# Mutating a nanobody against a Rap1a immunity protein domain

The starting design was a 119-residue nanobody (VHH) aimed at a Rap1a immunity protein domain-containing protein from Rhodospirillales. All structures and outcomes here are a model's predictions, plausible but never checked by experiment. Numbering is sequential along each chain, with no antibody scheme.

Target: MRMRPWAFAIVLCAIGVPRVSNAALTQDSFVLRNAGDLVDLCSADQSDPLYTAATNFCHGFLVGVVRVLQEEESAHKARQMFCIPEPMPTRNEGIAKFVQWAKANPGQMNQQATDAVAAALAQEYPCPRSSRERNR

Starting nanobody: EVQLLESGGGLVQPGGSLRLSCAASGRNYIKLFPAWFRQAPGKERELVSEIDVNGRIDYADSVKGRFTISRDNSKNTLYLQMNSLKPEDTAVYYCNAQVALNLRLVAYWGQGTLVTVSS

Predicted starting complex, target first:
């Protein structure tokens, strides 16, 4: 068995090929191994046959994380790490904020998708200062 | 696992100053949501000051203008500078750090350091 084809593959890995976020979606994209897979769903091209599934999955995932962390906060009387404004962001607004965060944080794409969303919520939805009223 | 260790408490006269430190050991402290709390005798623990993940700072009304929270990320250490101390600032001071991890809110607490403001 010759090792020369493997040597070229190793060299390509050593140059650190950047993640391409606009690849066509497949069913594997929904396994959600990391935050990068979630970003691929959230950034789906409108012409992709899986666009509606990906966009609704993305939104549902984001809302699910919000609801679970809000319940955790309430159950443990923990400090609020993020504050969702009133009126609530629309589906497209919530998705856009998460995608914007991901573009600014490429080093976070190998994290668990749930932890990446939690980090994004804390950075993108800060709570009001000097006030216990968070609905201003 | 994160461990927090406070220092700098003690006895001080009214009008005096103290600086509390909280050294963290473990990973990801700089991604934590740091805070100082205090508990006076017979009272519930209360938030004194916090720093959010964007570096925004908040203070309890009772300490604004007198206390300053700061963080040195290179030393993984949180500080509370307390000036113009009053007897009502007498309490055990705790450093705290909070993070969302695996859809849980995880909080870490130090052991506390006693501050006594007395003539």
């Amino acid at each position: 068995m010759r090792m020369r084809p493997w040597a070229f593959a190793i060299v390509l890995c050593a140059i650190g090929v950047p993640r391409v976020s606009n690849a066509a979606l497949t069913q594997d994209s929904f396994v959600l191994r990391n935050a990068g897979d979630l970003v691929d769903l959230c950034s789906a091209d409108q012409s992709d046959p899986l666009y509606t599934a990906a966009t609704n999955f993305c939104h549902g995932f984001l809302v699910g994380v919000v609801r679970v962390l809000q319940e955790e906060e309430s159950a443990h009387k923990a400090r609020q790490m993020f504050c969702i404004p009133e009126p609530m962001p629309t589906r497209n607004e919530g998705i856009a904020k998460f995608v914007q965060w991901a573009k600014a944080n490429p080093g976070q794409m190998n994290q668990q998708a749930t932890d990446a969303v939690a980090a994004a919520l804390a950075q993108e939805y800060p709570c009001p200062r000097s006030s216990r009223e968070r609905n201003r | 696992e994160v461990q927090l260790l406070e220092s700098g408490g003690g006895l001080v006269q009214p009008g005096g100053s103290l600086r509390l430190s909280c050294a963290a050991s473990g990973r990801n402290y700089i991604k934590l949501f740091p805070a100082w709390f205090r508990q006076a005798p017979g009272k519930e623990r209360e938030l004194v000051s916090e720093i959010d993940v964007n570096g925004r700072i908040d203070y309890a009304d009772s300490v604004k203008g007198r206390f300053t929270i700061s963080r040195d990320n290179s030393k993984n250490t949180l500080y509370l500078q307390m000036n113009s101390l009053k007897p009502e600032d007498t309490a055990v001071y705790y450093c705290n750090a909070q993070v969302a991890l695996n859809l849980r809110l995880v909080a870490y607490w130090g052991q506390g350091t006693l501050v006594t403001v007395s003539s």

The nanobody gathered around R79, in a target loop. Binder E50 formed a salt bridge with this arginine, N96 and Q98 made hydrogen bonds there, and F33 and F37 lay against it. In CDR2, V53 and N54 met the target's helical Q123. In CDR3, L103 rested on target V65, V68 and T114, while the backbones of N102 and L105 hydrogen-bonded to target D115 and E72, respectively.

## Candidate 1

Q to R at position 98, in CDR3, was predicted to weaken binding. The glutamine had hydrogen-bonded to the backbone of target R79 and touched R79 and M81. Arginine instead put a positive charge beside R79, which probably repelled it. The nanobody moved, gaining CDR1 contacts with target W101, Q108 and Q111 but losing F33's hydrogen bond to R79. The starting design remained the running best.

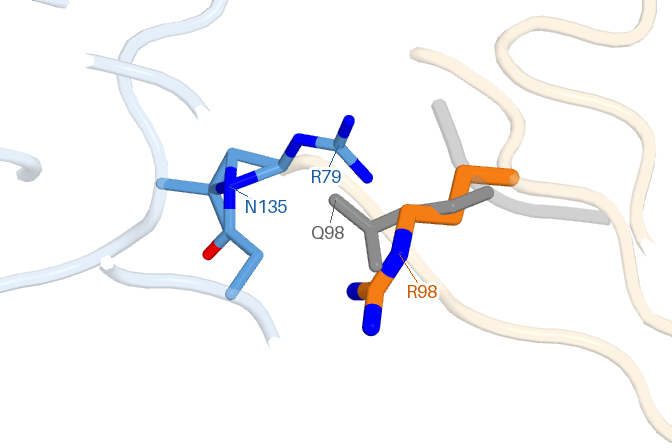
Q to R at position 98 near target R79 and N135, with the old binder overlaid on the new pose (old side chain gray, new one orange, target residues blue). Throughout, dashed lines are the polar contacts of just the one model drawn; the text follows the consensus of the predictions, so the two can differ.

## Candidate 2

L to Y at position 101, in CDR3, left the ranking about where it was. Leucine had only grazed target D115, and tyrosine did the same, its hydroxyl finding no lasting partner. The mutation was not kept.

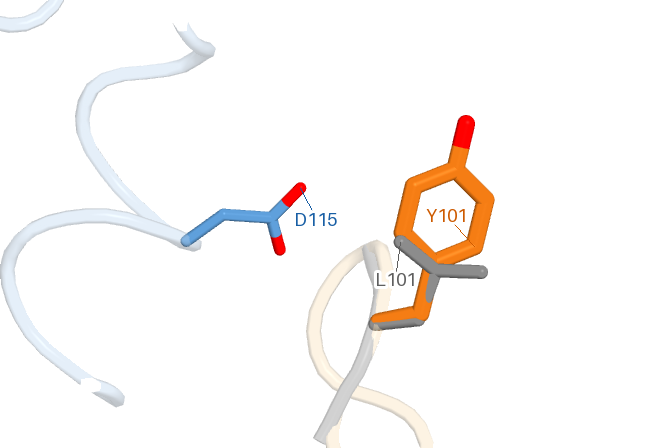
L to Y at position 101, beside target D115.

## Candidate 3

F to Y at position 33, in CDR1, made the nanobody far less likely to bind, by the model. The phenylalanine had lain against target R79 and M81, with its backbone hydrogen-bonded to R79. The variant could not be placed reliably, so its contacts are unknown. Perhaps this spot was too closely fitted for even an added hydroxyl. F33 stayed.

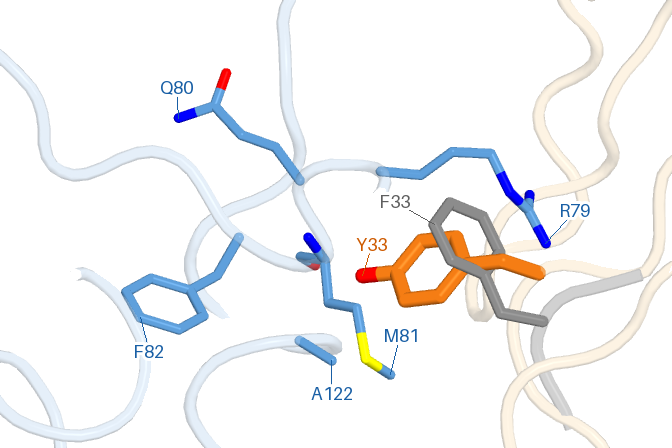
F to Y at position 33, with the variant overlaid on the earlier pose near target R79, Q80, M81, F82 and A122.

## Candidate 4

N to K at position 102 and R to H at position 104, both in CDR3, were together predicted to be harmless. Lysine preserved the hydrogen bond to target D115, which came from the backbone. Histidine sat against target E72 and hydrogen-bonded to it, where arginine had only brushed L69 and E72. The new bond brought no net gain, and neither mutation was adopted.

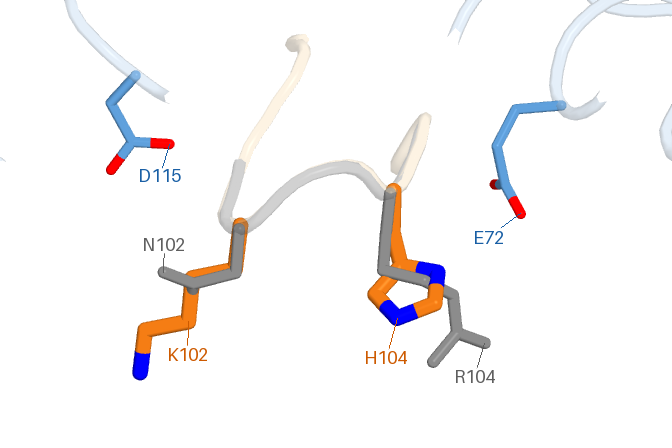
N to K at position 102 and R to H at position 104, with target E72 and D115.

## Candidate 5

Y to F at position 29, in CDR1, ranked higher and became the running best. Neither ring was in sustained contact with the target, so the contacts do not explain the gain. Removing the hydroxyl may have affected how the loop settled.

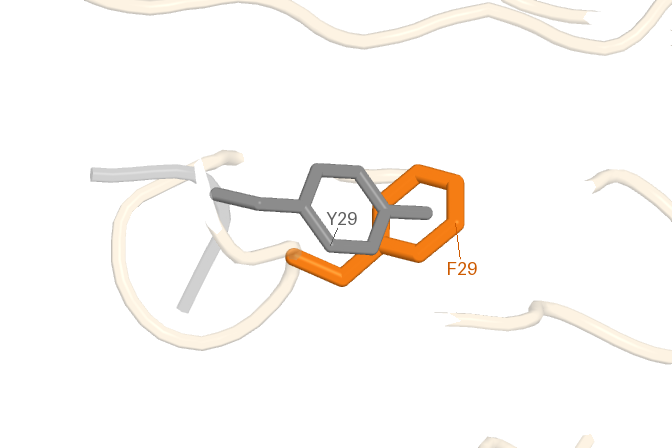
Y to F at position 29, with no target residue near enough to draw.

## Candidate 6

With N to T at position 102 and L to F at position 103, the nanobody was expected to be a much weaker binder. Threonine kept the backbone bond to target D115, and phenylalanine touched the same V65, V68 and T114 as leucine had. Elsewhere, binder R56 came near the similarly charged target R129. A rigid ring might fit that helical patch poorly, but the two mutations could not be judged separately. Both were dropped.

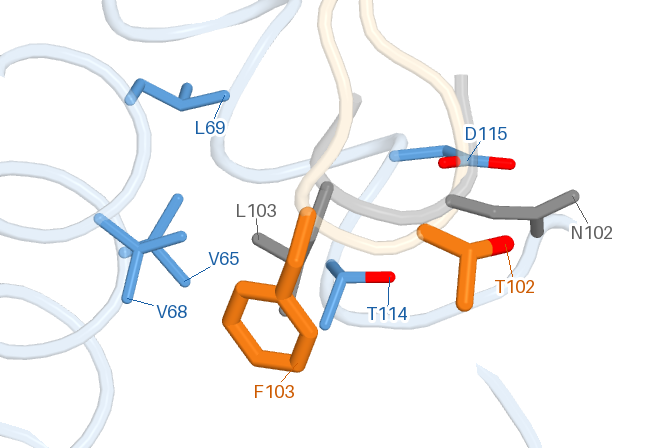
N to T at position 102 and L to F at position 103, with target V65, V68, L69, T114 and D115.

## Candidate 7

L to Y at position 101, now in a design carrying F29, made no appreciable difference to predicted binding. Both side chains again just skimmed target D115, so the extra bulk added nothing. The running best was unchanged.

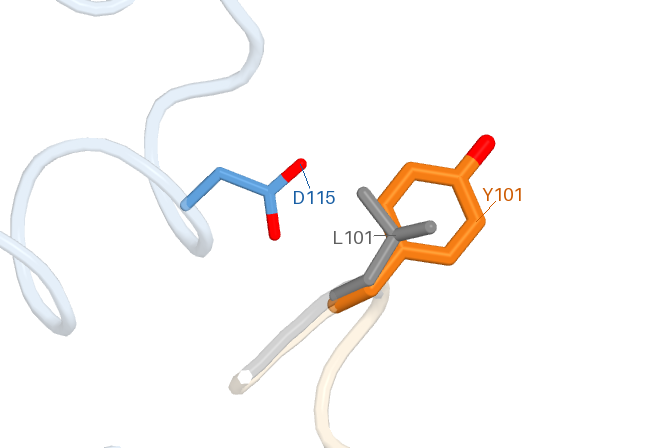
L to Y at position 101, next to target D115.

## Candidate 8

L to Y at position 103 was predicted to be very harmful. Tyrosine kept the contact with target T114 but lost V65 and V68, the hydrophobic part of the patch. Alongside candidate 6, this suggested that a branched aliphatic side chain suited these valines better than an aromatic ring. Leucine was retained.

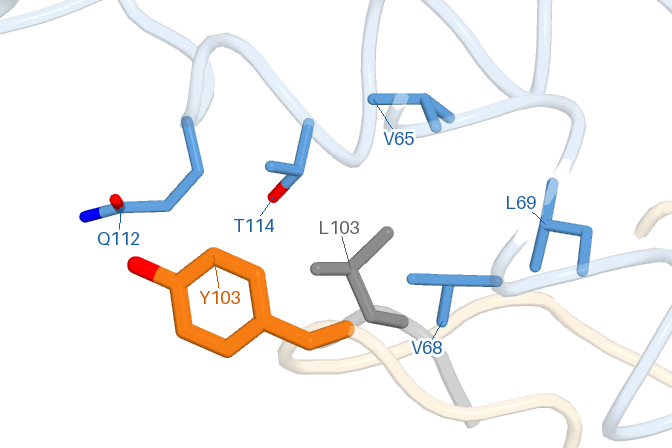
L to Y at position 103, among target V65, V68, L69, Q112 and T114.

## Candidate 9

K to P at position 31, in CDR1, combined with N to S at position 102, ranked far lower. K31 had made no lasting target contact, while N102 had supplied the backbone bond to target D115. The model found no dependable placement for the variant. Proline restricts the backbone and may have distorted CDR1, though serine could also have contributed. The pair was discarded.

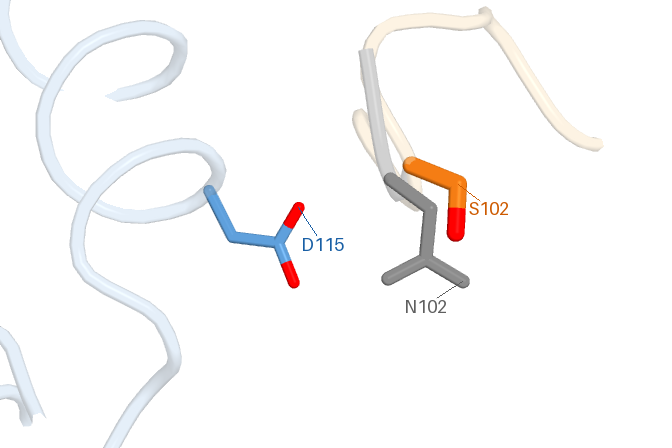
N to S at position 102, beside target D115.

## Candidate 10

P to Q at position 34, in CDR1, and A to S at position 107, in CDR3, were jointly predicted to strengthen binding. Both entered the running best. Proline had lightly touched target R79, but neither new residue held a target contact.

Instead, the nanobody repositioned. Binder N28 gained a backbone hydrogen bond to target Q108, and I30 settled against target W101 and Q108. F33 gave up M81 and its hydrogen bond to R79, and F37 also left R79. Replacing proline may have freed CDR1, although neither mutation was tested alone. Candidate 1 had moved similarly and ranked lower, so the movement alone was no guarantee.

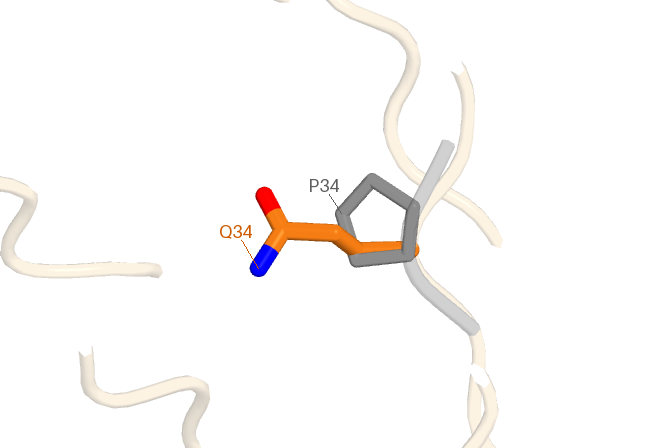
P to Q at position 34, with the old binder overlaid on the new pose and no target residue within drawing range.

## Candidate 11

R to D at position 56, in CDR2, plus L to Y at position 101 ranked about level with the running best. Arginine had hydrogen-bonded to the backbone of target C127. Aspartate traded this for a salt bridge with target R132, which binder D52 also engaged. Tyrosine only brushed target Q112 and D115, while binder N102 gained a hydrogen bond to Q112. Despite the attractive charge pairing, there was no net benefit, and neither mutation was kept.

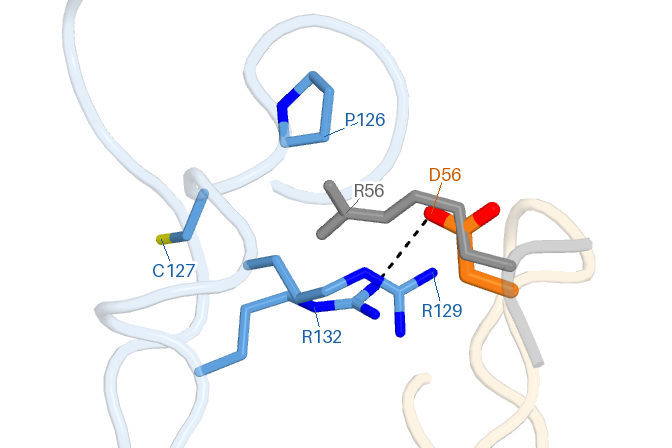
R to D at position 56, with target P126, C127, R129 and R132.

## Candidate 12

I to T at position 30 with F to W at position 33 gave what was expected to be a weaker binder. Isoleucine had nestled against target W101, Q108 and A119, and the smaller, polar threonine held none of them. Tryptophan still touched target R79, but the nanobody shifted, and binder N28 and L32 lost contacts too. The loss of hydrophobic contact at position 30 was a plausible cause, as was the bulkier ring. Neither went forward.

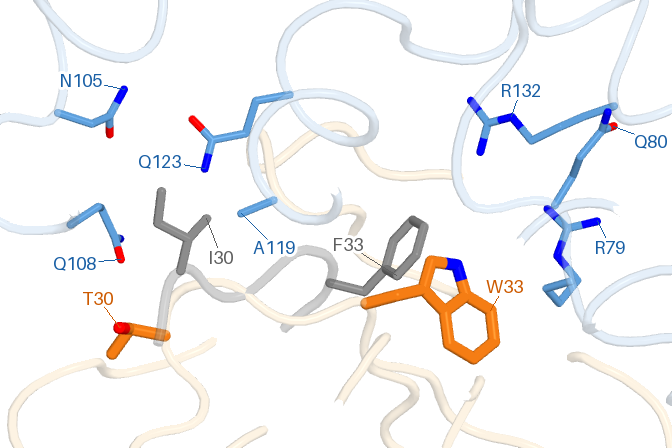
I to T at position 30 and F to W at position 33, with target R79, Q80, N105, Q108, A119, Q123 and R132.

## Candidate 13

R to P at position 56 was predicted to be harmless. The hydrogen bond to the backbone of target C127 disappeared, and proline made only glancing contact with target R132. As in candidate 11, that bond seemed dispensable. With nothing gained, R56 stayed.

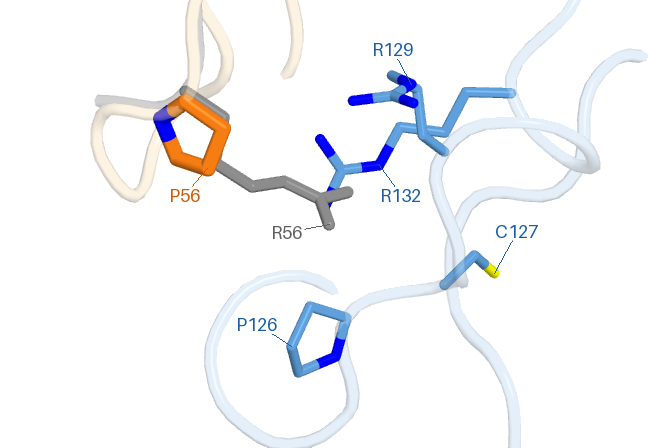
R to P at position 56, near target P126, C127, R129 and R132.

## Candidate 14

V to T at position 99, in CDR3, ranked lower and was not kept. Neither residue was in regular contact with the target, so the effect was presumably indirect. Binder L105 gained contacts with target E72 and E73, while N28 lost its bond to target Q108 and I30 left target W101. Swapping a methyl for a hydroxyl may have unsettled the nanobody's own loops.

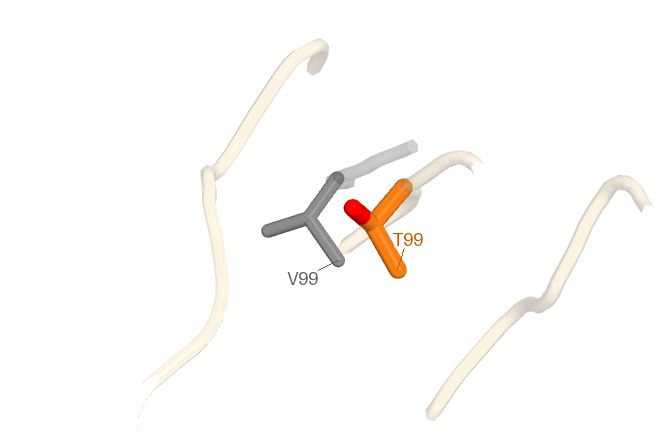
V to T at position 99, with no target residue close enough to show.

## Candidate 15

L to H at position 101 made the nanobody more likely to bind, by the model, and became the running best. Where leucine and tyrosine had only grazed target D115, histidine lay against it and formed a hydrogen bond. Its compact ring probably placed a donor where the carboxylate could reach it. Binder N102 also bonded to target Q112, though that had happened in candidate 11 without a gain.

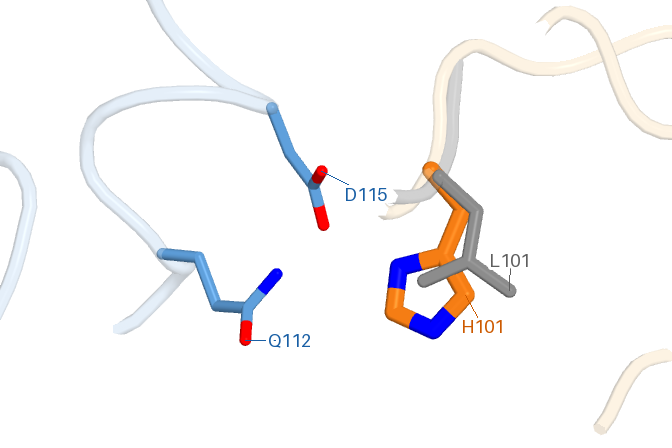
L to H at position 101, with target Q112 and D115.

## Candidate 16

F to L at position 33 was predicted to weaken binding, and F33 was retained. Leucine still touched target R79, but binder Q98 lost its hydrogen bond to that arginine, N28 lost its bond to target Q111, and I30 left target W101. New contacts from binder F37, E50 and V53 apparently did not compensate. Given the tyrosine and tryptophan candidates too, phenylalanine's particular size and shape seemed to matter.

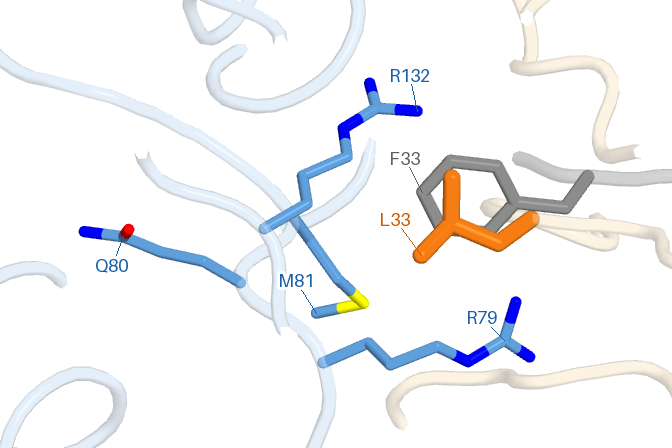
F to L at position 33, with target R79, Q80, M81 and R132.

## Candidate 17

V to T at position 53, in CDR2, together with N to Y at position 102, was predicted to be harmful. Threonine touched target Q123 as valine had. Tyrosine kept the backbone bond to target D115 but leaned on Q112 without hydrogen-bonding to it, and binder H101 lost its close fit against D115. The larger ring may have disturbed its neighbor, though threonine's share was unknown. The running best stood.

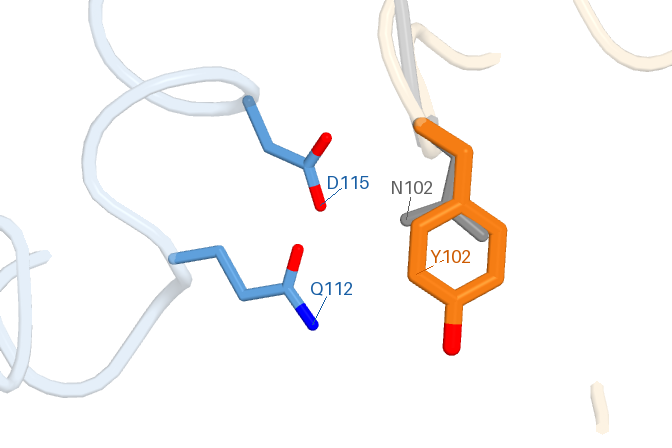
N to Y at position 102, beside target Q112 and D115.

## The best design

Candidate 15 was the best overall and ranked far higher than the start, with a confidently predicted interface. It carried Y to F at position 29, P to Q at position 34, L to H at position 101 and A to S at position 107.

Final nanobody: EVQLLESGGGLVQPGGSLRLSCAASGRNFIKLFQAWFRQAPGKERELVSEIDVNGRIDYADSVKGRFTISRDNSKNTLYLQMNSLKPEDTAVYYCNAQVAHNLRLVSYWGQGTLVTVSS

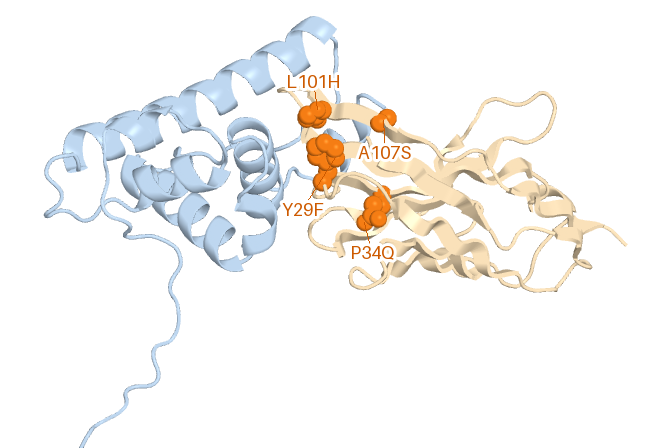
The final complex, with the target pale blue, the binder pale orange and side chains that differ from the start as orange spheres.

## What this target wants from a binder

The predictions favored hydrophobic side chains of the right shape: binder L103 against target V68, L69 and T114, F33 against target R79, and I30 against target W101, Q108 and A119. Next to I30, binder L32 covered target M81, A119 and A122.

Among polar contacts, they favored neutral Q98 hydrogen-bonding to target R79, and histidine at binder position 101 facing target D115, with N102 bonding to Q112 and D115. Binder E50, D52 and D58 formed salt bridges with target arginines (R79, R129, R132 and R136), though these acidic residues were never mutated. Binder position 56 tolerated very different side chains.

Away from direct contact, the model preferred F29, V99 and the pair of Q34 and S107. It argued against a positive charge at binder position 98, aromatic rings at 103 and the replacements tried for F33. Threonine at 30, proline at 31 and tyrosine at 102 also deserve caution, although each was tried only alongside another mutation.